The starting design is a 124-residue nanobody (VHH) that rests its CDR3 loop against a resolvase/invertase-type recombinase catalytic domain-containing protein from Chitinophagaceae. All interfaces here are computer models, and the effects on binding are predicted from them rather than measured.

Target sequence: MHRDQQLPDKKISMTDHIKRRAALLARCSSEANVCDQILKLKQAAAGNYHVDPDDIYGDQVGGGSAFSERAELSRLRANIENGSKQYDVVLATDPSRIARTPEGVQELVEWLEQKGVQLRFVQD

Starting nanobody: QVQLVESGGSLVQPGGSLRLSCAASGRTGSIYIMGWFRQAPGKEREFVAAIRWSSGSTNYADSAKGRFTLSRDNTKNTVYLQMNSLKPDDTAVYYCAAVTFPIRDSDIDWYLYWGQGTQVTVSS

Predicted structure:
Amino acid sequence: MHRDQQLPDKKISMTDHIKRRAALLARCSSEANVCDQILKLKQAAAGNYHVDPDDIYGDQVGGGSAFSERAELSRLRANIENGSKQYDVVLATDPSRIARTPEGVQELVEWLEQKGVQLRFVQD
Amino acid sequence: QVQLVESGGSLVQPGGSLRLSCAASGRTGSIYIMGWFRQAPGKEREFVAAIRWSSGSTNYADSAKGRFTLSRDNTKNTVYLQMNSLKPDDTAVYYCAAVTFPIRDSDIDWYLYWGQGTQVTVSS
Repeated sequence: MHRDQQLPDKKISMTDHIKRRAALLARCSSEANVCDQILKLKQAAAGNYHVDPDDIYGDQVGGGSAFSERAELSRLRANIENGSKQYDVVLATDPSRIARTPEGVQELVEWLEQKGVQLRFVQD
Repeated sequence: QVQLVESGGSLVQPGGSLRLSCAASGRTGSIYIMGWFRQAPGKEREFVAAIRWSSGSTNYADSAKGRFTLSRDNTKNTVYLQMNSLKPDDTAVYYCAAVTFPIRDSDIDWYLYWGQGTQVTVSS
């Protein structure tokens, strides 16, 4: 049984020091500033998620280039697959940061769901 | 997989009304947004209206505001587009579409599932 994806309800924990962990996934064209995208994602995560510097996955690819070579997305997948990182959520600004097609985005969403990880976009 | 079937398209005089239906089947629990798009002869497919599945929140193109109403039957996985005050400019094939992850609801390129379309003709 599948449910629609929704923003998680805010939950109050008896131990306030436990935060859910997030990975920040960014991709900028050759003309775009990766730092601005990552800053927006850090701001969205603040107060809700724990993010370490090595939880930031930013690919810089040139304008007009195919999305087929994503070293940082590959590193994210590997870290989740091998268990070295455990995330509750992956944050991105919009679907084009994941793939150039809806099928590509759906593939990552399904894969993350199998790993117990939610994909969220901060620009609804 | 999600399958979408539109119905209700017909010939109508200017000023008339039609109700279009879109029935969803398959893995409908994964639907995030359902929307309506239309394509007039010689034009590109354009956004008409969308409803977010869990919240019931709706959004309309400027050309549809005040004349079209989108609603959902929660028990039937069906959305309805009530079209009033129809004009010859509304003549088009109307397509139902769905996506299983969050997107900007007017972004046609990110919708994953599409129906076959239903013809609406408003003759002057």

Residues are numbered sequentially along each chain, without an antibody numbering scheme. The binder's F101 lies against target P95, P102, V105, Q106 and F121, while its W110 covers target P95, S96, R100, T101, P102 and V105. Around these aromatic rings, binder T100 hydrogen-bonds to target Q106, and binder L112 meets the helical target residues P102, E103 and Q106. The binder's own P102 leans on F121 in a target strand. Each candidate is compared with the parent sequence, the best design up to that point.

## Candidate 1: positions 27, 111 and 112

R to Q at position 27, Y to M at position 111 and L to F at position 112 together weaken predicted binding. In the parent, R27 of CDR1 has no steady target contact, Y111 grazes target P102, and L112 fits against the target helix. The candidate cannot be placed reliably, so its contacts are unknown. Phenylalanine may be too bulky for the leucine's site, though its effect is not isolated.

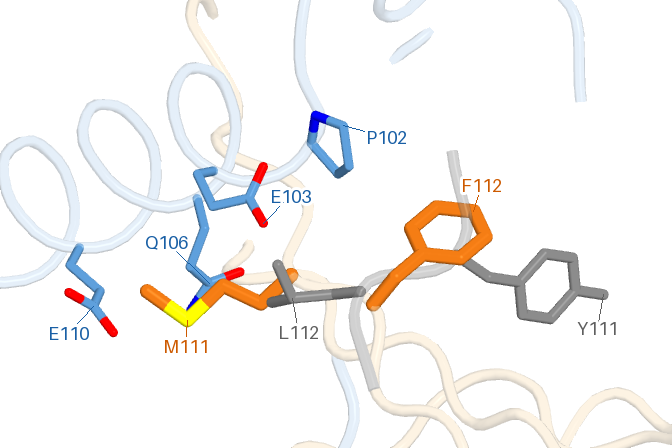
L to F at position 112 and Y to M at position 111 are overlaid on the parent's pose, with old side chains gray, new ones orange and target P102, E103, Q106 and E110 blue. Here and below, any dashes link polar atoms that lie close in one sampled model; the description keeps to bonds found in a majority of the models.

## Candidate 2: positions 102 and 110

With P to V at position 102 and W to Y at position 110, the candidate ranks lower. No dependable binding geometry emerges. Tyrosine probably covers less of the target surface that tryptophan spans, but replacing the proline beside target F121 could also contribute.

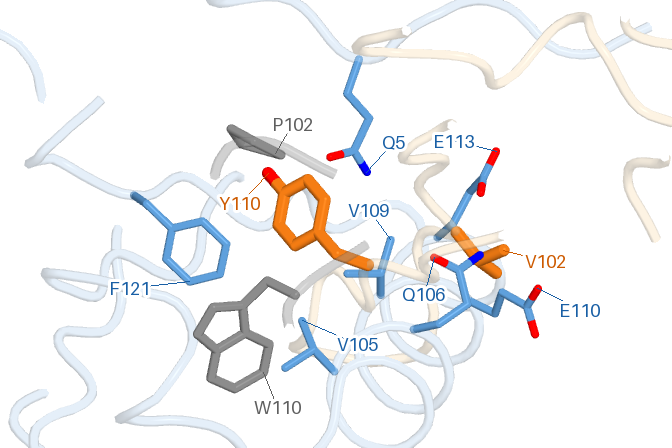
W to Y at position 110 and P to V at position 102 are laid onto the parent's pose, with target V105, Q106, V109 and F121.

## Candidate 3: positions 34 and 102

The calculation favors M to V at position 34 with P to N at position 102, and both enter the parent sequence. Position 34, in CDR1, makes no steady target contact before or after. N102 trades proline's packing on target F121 for light contact with target P95, F121 and Q123. These contacts do not explain the gain, although removing proline may let the loop relax.

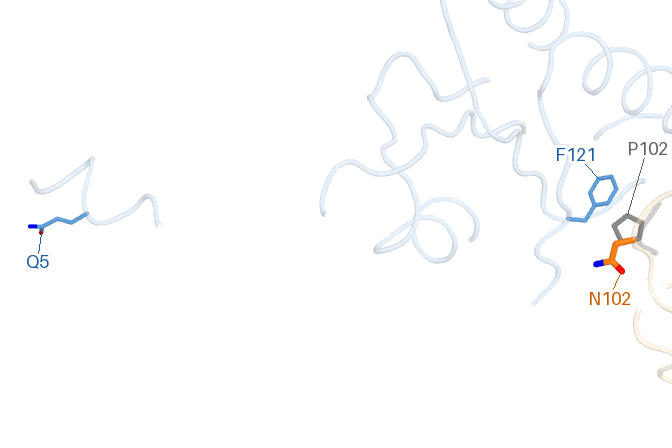
P to N at position 102 is shown with target Q5 and F121.

## Candidate 4: positions 101 and 102

F to P at position 101 and N to Q at position 102 make the modelled interaction far weaker. The parent's F101 sits among target P95, P102, V105, Q106, V109 and F121, whereas its N102 only brushes the surface. The candidate has no reliable pose. Proline removes the ring from a largely hydrophobic patch and constrains the backbone, making it the likelier cause.

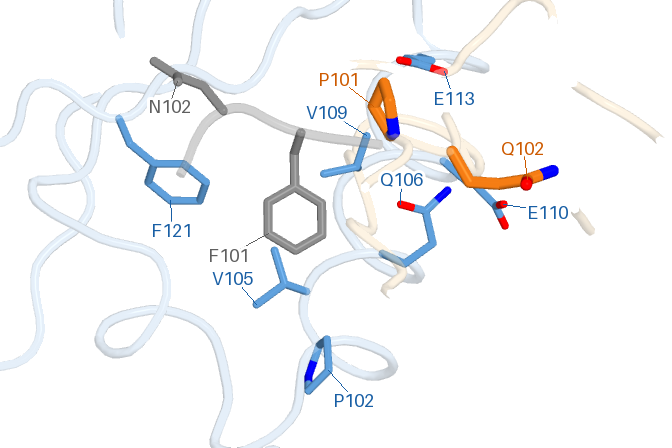
F to P at position 101 and N to Q at position 102 are superimposed on the parent's pose, with target P102, V105, V109 and F121.

## Candidate 5: positions 103 and 104

Combining I to V at position 103 with R to D at position 104 is strongly disfavored by the calculation. Both original residues skim target Q123, and I103 also reaches target P95. The candidate's placement is uncertain. Such light contacts hardly explain so large a loss, which may instead reflect the charge reversal or an altered CDR3 shape.

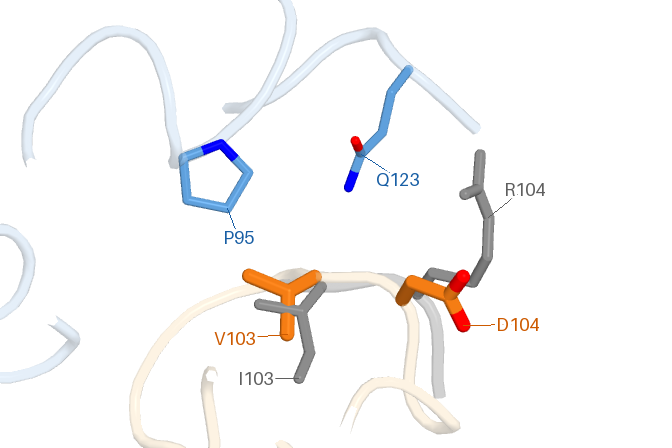
I to V at position 103 and R to D at position 104 appear with target P95 and Q123.

## Candidate 6: positions 102, 105 and 109

A candidate carrying N to E at position 102, D to P at position 105 and D to E at position 109 ranks higher and becomes the parent sequence. E102 lightly touches target P95 and F121 but no longer Q123. Position 109 still grazes target P102, and position 105 still lacks a steady contact. Proline might stiffen the loop usefully, but the contacts offer no clear explanation.

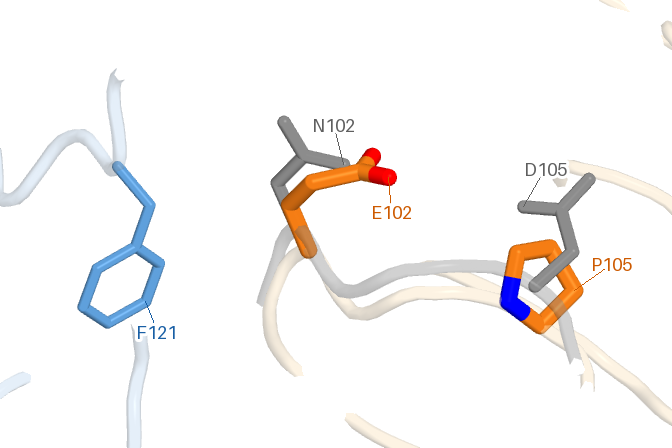
N to E at position 102 and D to P at position 105 are drawn with target F121.

## Candidate 7: positions 102 and 113

Predicted binding is much weaker after E to L at position 102 and Y to K at position 113. In the parent, E102 brushes target P95 and F121, and Y113 has no steady partner on the target. No convincing pose is found for the candidate. Leucine might seem suited to those nonpolar neighbours, but any benefit could be masked if the tyrosine supports the base of CDR3.

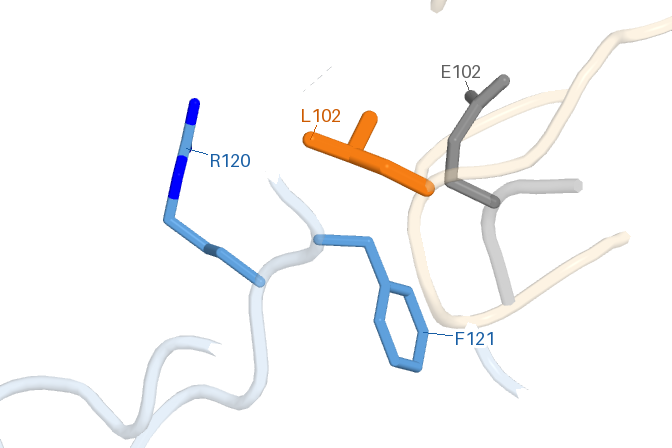
E to L at position 102 is shown with target R120 and F121.

## Candidate 8: positions 27 and 32

R to G at position 27 and Y to F at position 32 leave the ranking essentially unchanged, so the parent sequence stays. Its R27 now forms a salt bridge with target E110, which glycine loses, while neither ring at position 32 engages the target steadily. The bridge appears dispensable here, unless the phenylalanine compensates.

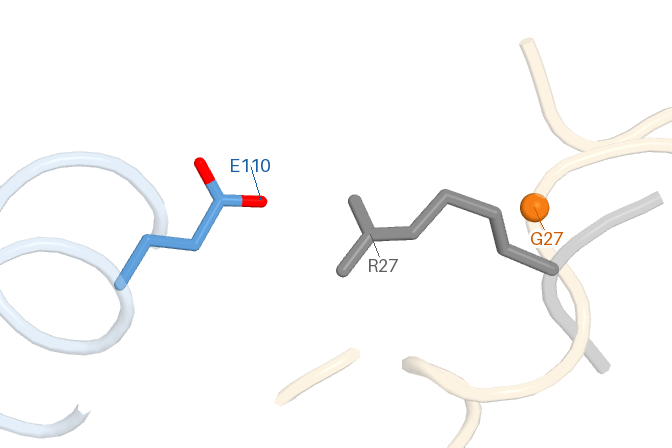
R to G at position 27 appears with target E110.

## Candidate 9: positions 32 and 112

Y to Q at position 32 and L to W at position 112 are predicted to destabilize the complex greatly. Y32 has no steady target contact to lose, whereas L112 lies against target P102, E103 and Q106. The new contacts cannot be assigned with confidence. As in candidate 1, a large ring may crowd the helix, though again it is not the only substitution.

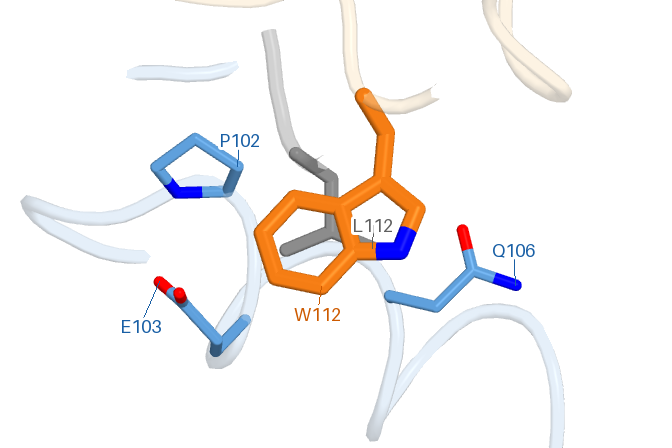
L to W at position 112 is drawn with target P102, E103 and Q106.

## Candidate 10: positions 32 and 52

The modelled interaction gets stronger with Y to K at position 32 and R to K at position 52, and both are carried forward. Neither site, in CDR1 and CDR2 respectively, contacts the target consistently before or after. The gain may be indirect, through loop conformation or surface charge.

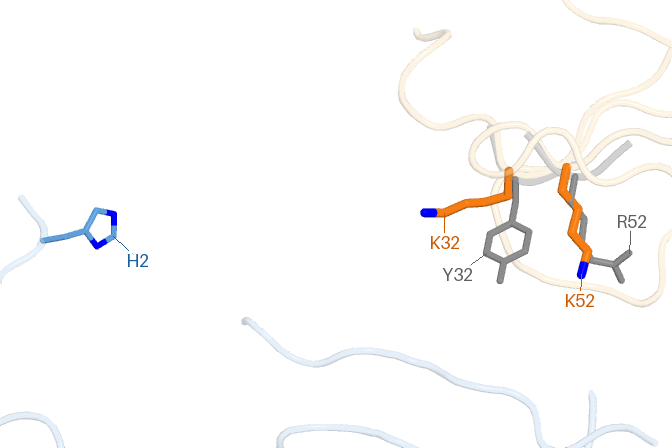
Y to K at position 32 and R to K at position 52 are shown with target H2.

## Candidate 11: positions 109 and 111

E to R at position 109 plus Y to I at position 111 ranks far lower. Both parent residues only skim target P102, and the candidate has no trustworthy pose. Because they flank the binder's W110, a reversed charge or a branched side chain might disturb how that ring is presented.

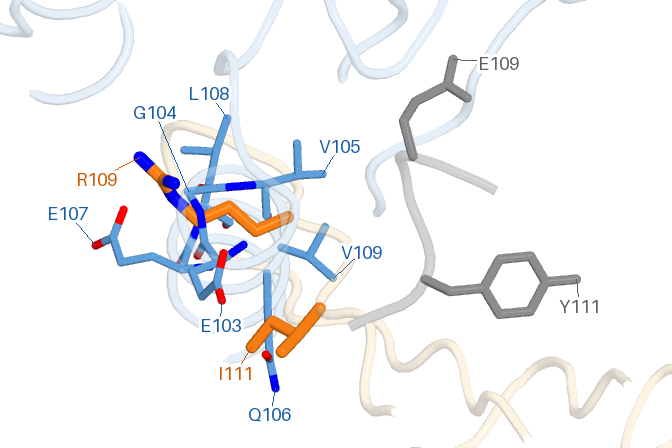
E to R at position 109 and Y to I at position 111 are overlaid on the parent's pose, with target residues E103 through V109.

## Candidate 12: positions 33 and 102

I to L at position 33 and E to N at position 102 are predicted to stabilize the complex, giving a new parent sequence. Position 33 has no steady target contact in either form. Where E102 merely grazes target F121, N102 packs against target F121 and D124 and hydrogen-bonds to both D124 and the F121 backbone.

Asparagine's neutral amide can donate hydrogen bonds, whereas glutamate would tend to repel an aspartate. This plausibly explains the gain, but asparagine makes only light contacts in candidate 3, so its fit seems to depend on the rest of the sequence, possibly including L33.

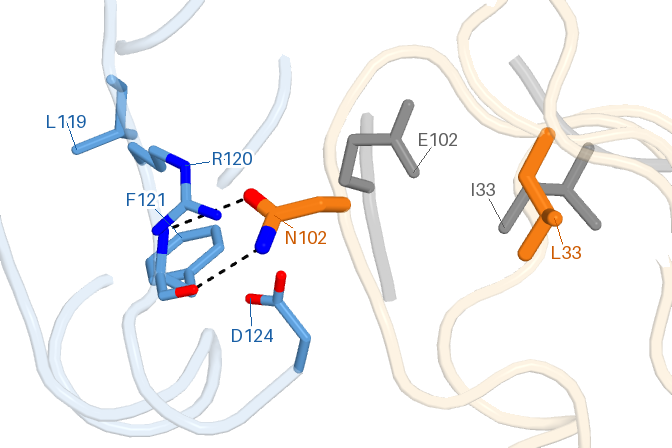
E to N at position 102 and I to L at position 33 appear with target L119, R120, F121 and D124.

## Candidate 13: positions 29 and 106

With G to S at position 29 and S to G at position 106, predicted binding is about the same, and neither is kept. Neither site holds a steady target contact before or after. Elsewhere, binder R104 gains a backbone hydrogen bond to target Q123 and a salt bridge with target D124, showing that added polar contacts need not raise the rank.

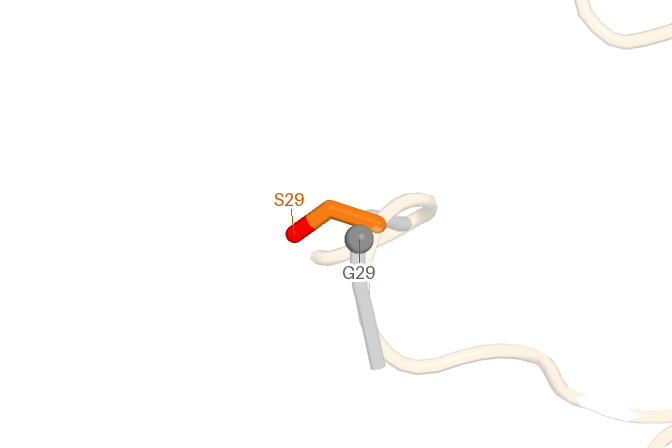
G to S at position 29 is shown with no target residue near enough to draw.

## Candidate 14: positions 104 and 112

The calculation strongly disfavors R to T at position 104 with L to Y at position 112. The long arginine lies along target Q123 and D124, while threonine scarcely reaches D124. Y112 keeps leucine's partners on the helix, but binder F101 loses its packing on target P102. Both the shorter reach at 104 and a displacement by the larger ring could contribute.

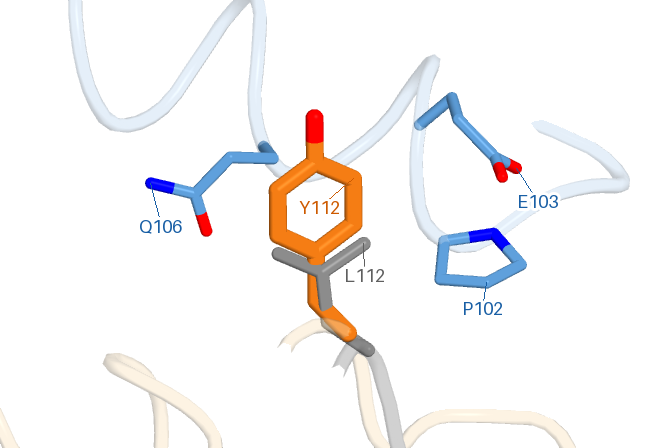
L to Y at position 112 is drawn with target P102, E103 and Q106.

## Candidate 15: positions 100 and 111

T to S at position 100 and Y to H at position 111 give far weaker predicted binding. The parent's T100 both hydrogen-bonds to target Q106 and packs against it, and its Y111 brushes target P102. The candidate cannot be positioned confidently. Serine keeps the hydroxyl but lacks the methyl group that may orient it, although histidine could equally be responsible.

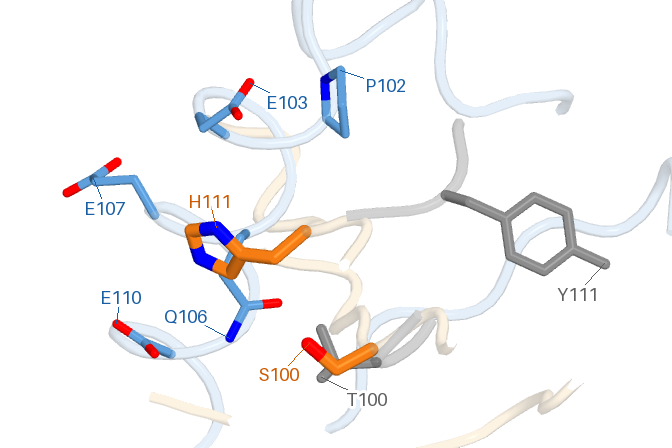
T to S at position 100 and Y to H at position 111 are laid onto the parent's pose, with target P102, E103, Q106, E107 and E110.

## Candidate 16: positions 103 and 112

After I to L at position 103 and L to G at position 112, the modelled interaction weakens sharply. Position 103 keeps its light touch on target P95. Glycine gives up leucine's packing on the helix and only grazes target P102, on which binder F101 also stops packing. Removing the side chain at 112 probably leaves a gap that loosens the neighbouring fit.

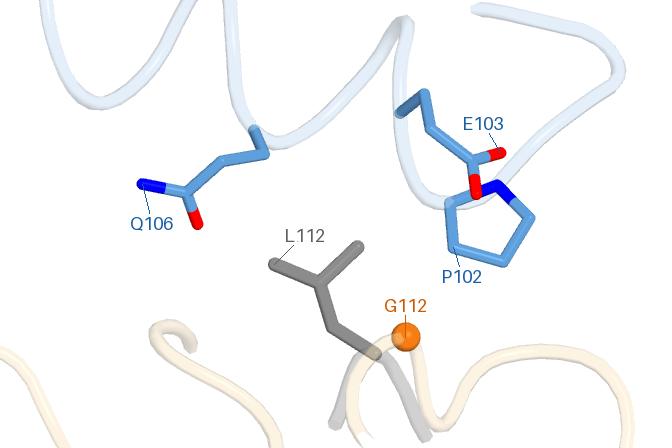
L to G at position 112 appears with target P102, E103 and Q106.

## Candidate 17: positions 27 and 103

The candidate with R to W at position 27 and I to V at position 103 ranks far below the parent sequence. W27 loses the salt bridge to target E110 and finds no steady replacement. V103 brushes target Q123 as well as P95, but the adjacent N102 loses its packing on target F121 and its hydrogen bond to that residue's backbone. Since candidate 8 tolerates losing the bridge, the disturbance at N102 or tryptophan's bulk is the likelier cause.

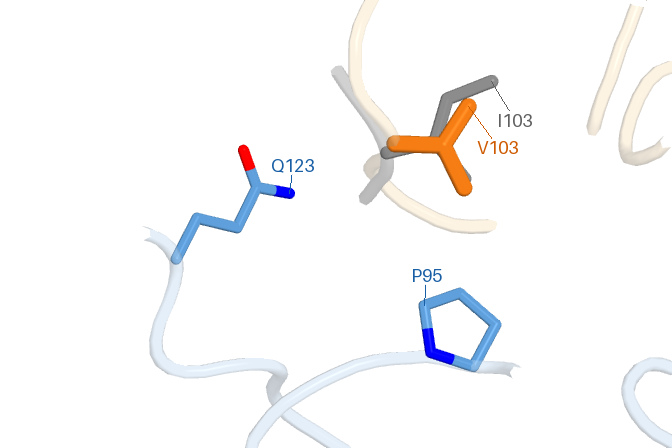
I to V at position 103 is shown with target P95 and Q123.

## The resulting design

Candidate 12 is the best overall and ranks far higher than the starting design, with a predicted interface of moderate confidence.

Final nanobody: QVQLVESGGSLVQPGGSLRLSCAASGRTGSIKLVGWFRQAPGKEREFVAAIKWSSGSTNYADSAKGRFTLSRDNTKNTVYLQMNSLKPDDTAVYYCAAVTFNIRPSDIEWYLYWGQGTQVTVSS

It differs from the start in having K32, L33, V34, K52, N102, P105 and E109. Of these, only N102 makes substantial target contact, and none is tested alone.

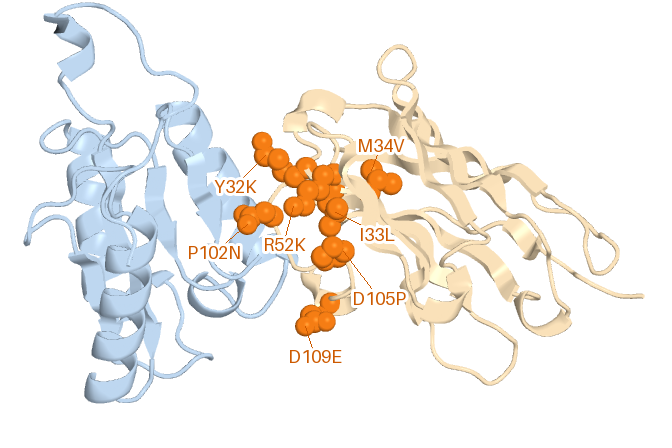
The whole final complex is shown with the target pale blue, the binder pale orange and side chains that differ from the start as orange spheres.

The predictions favor a binder that covers the target's hydrophobic patch around P95, P102, V105, V109 and F121 with large aromatic side chains, here F101 and W110. Beside them, they favor threonine at binder position 100 to hydrogen-bond with target Q106, and a medium-sized aliphatic residue, leucine, at 112 against the helix. At the other edge, a short neutral amide at binder position 102 suits the target's F121 backbone and D124, with arginine at 104 lying along target Q123 and D124. Binder Q1 and R27 make polar contacts with target E110, though the salt bridge appears less important.

The calculations disfavor candidates that shrink the binder's aromatic residues at 101 or 110, put a ring or glycine at 112, or replace T100, I103, R104 or Y111. Each of these cautions rests on combined substitutions, but together they suggest preserving the central packing residues along with the lightly contacting CDR3 neighbours that may hold them in place.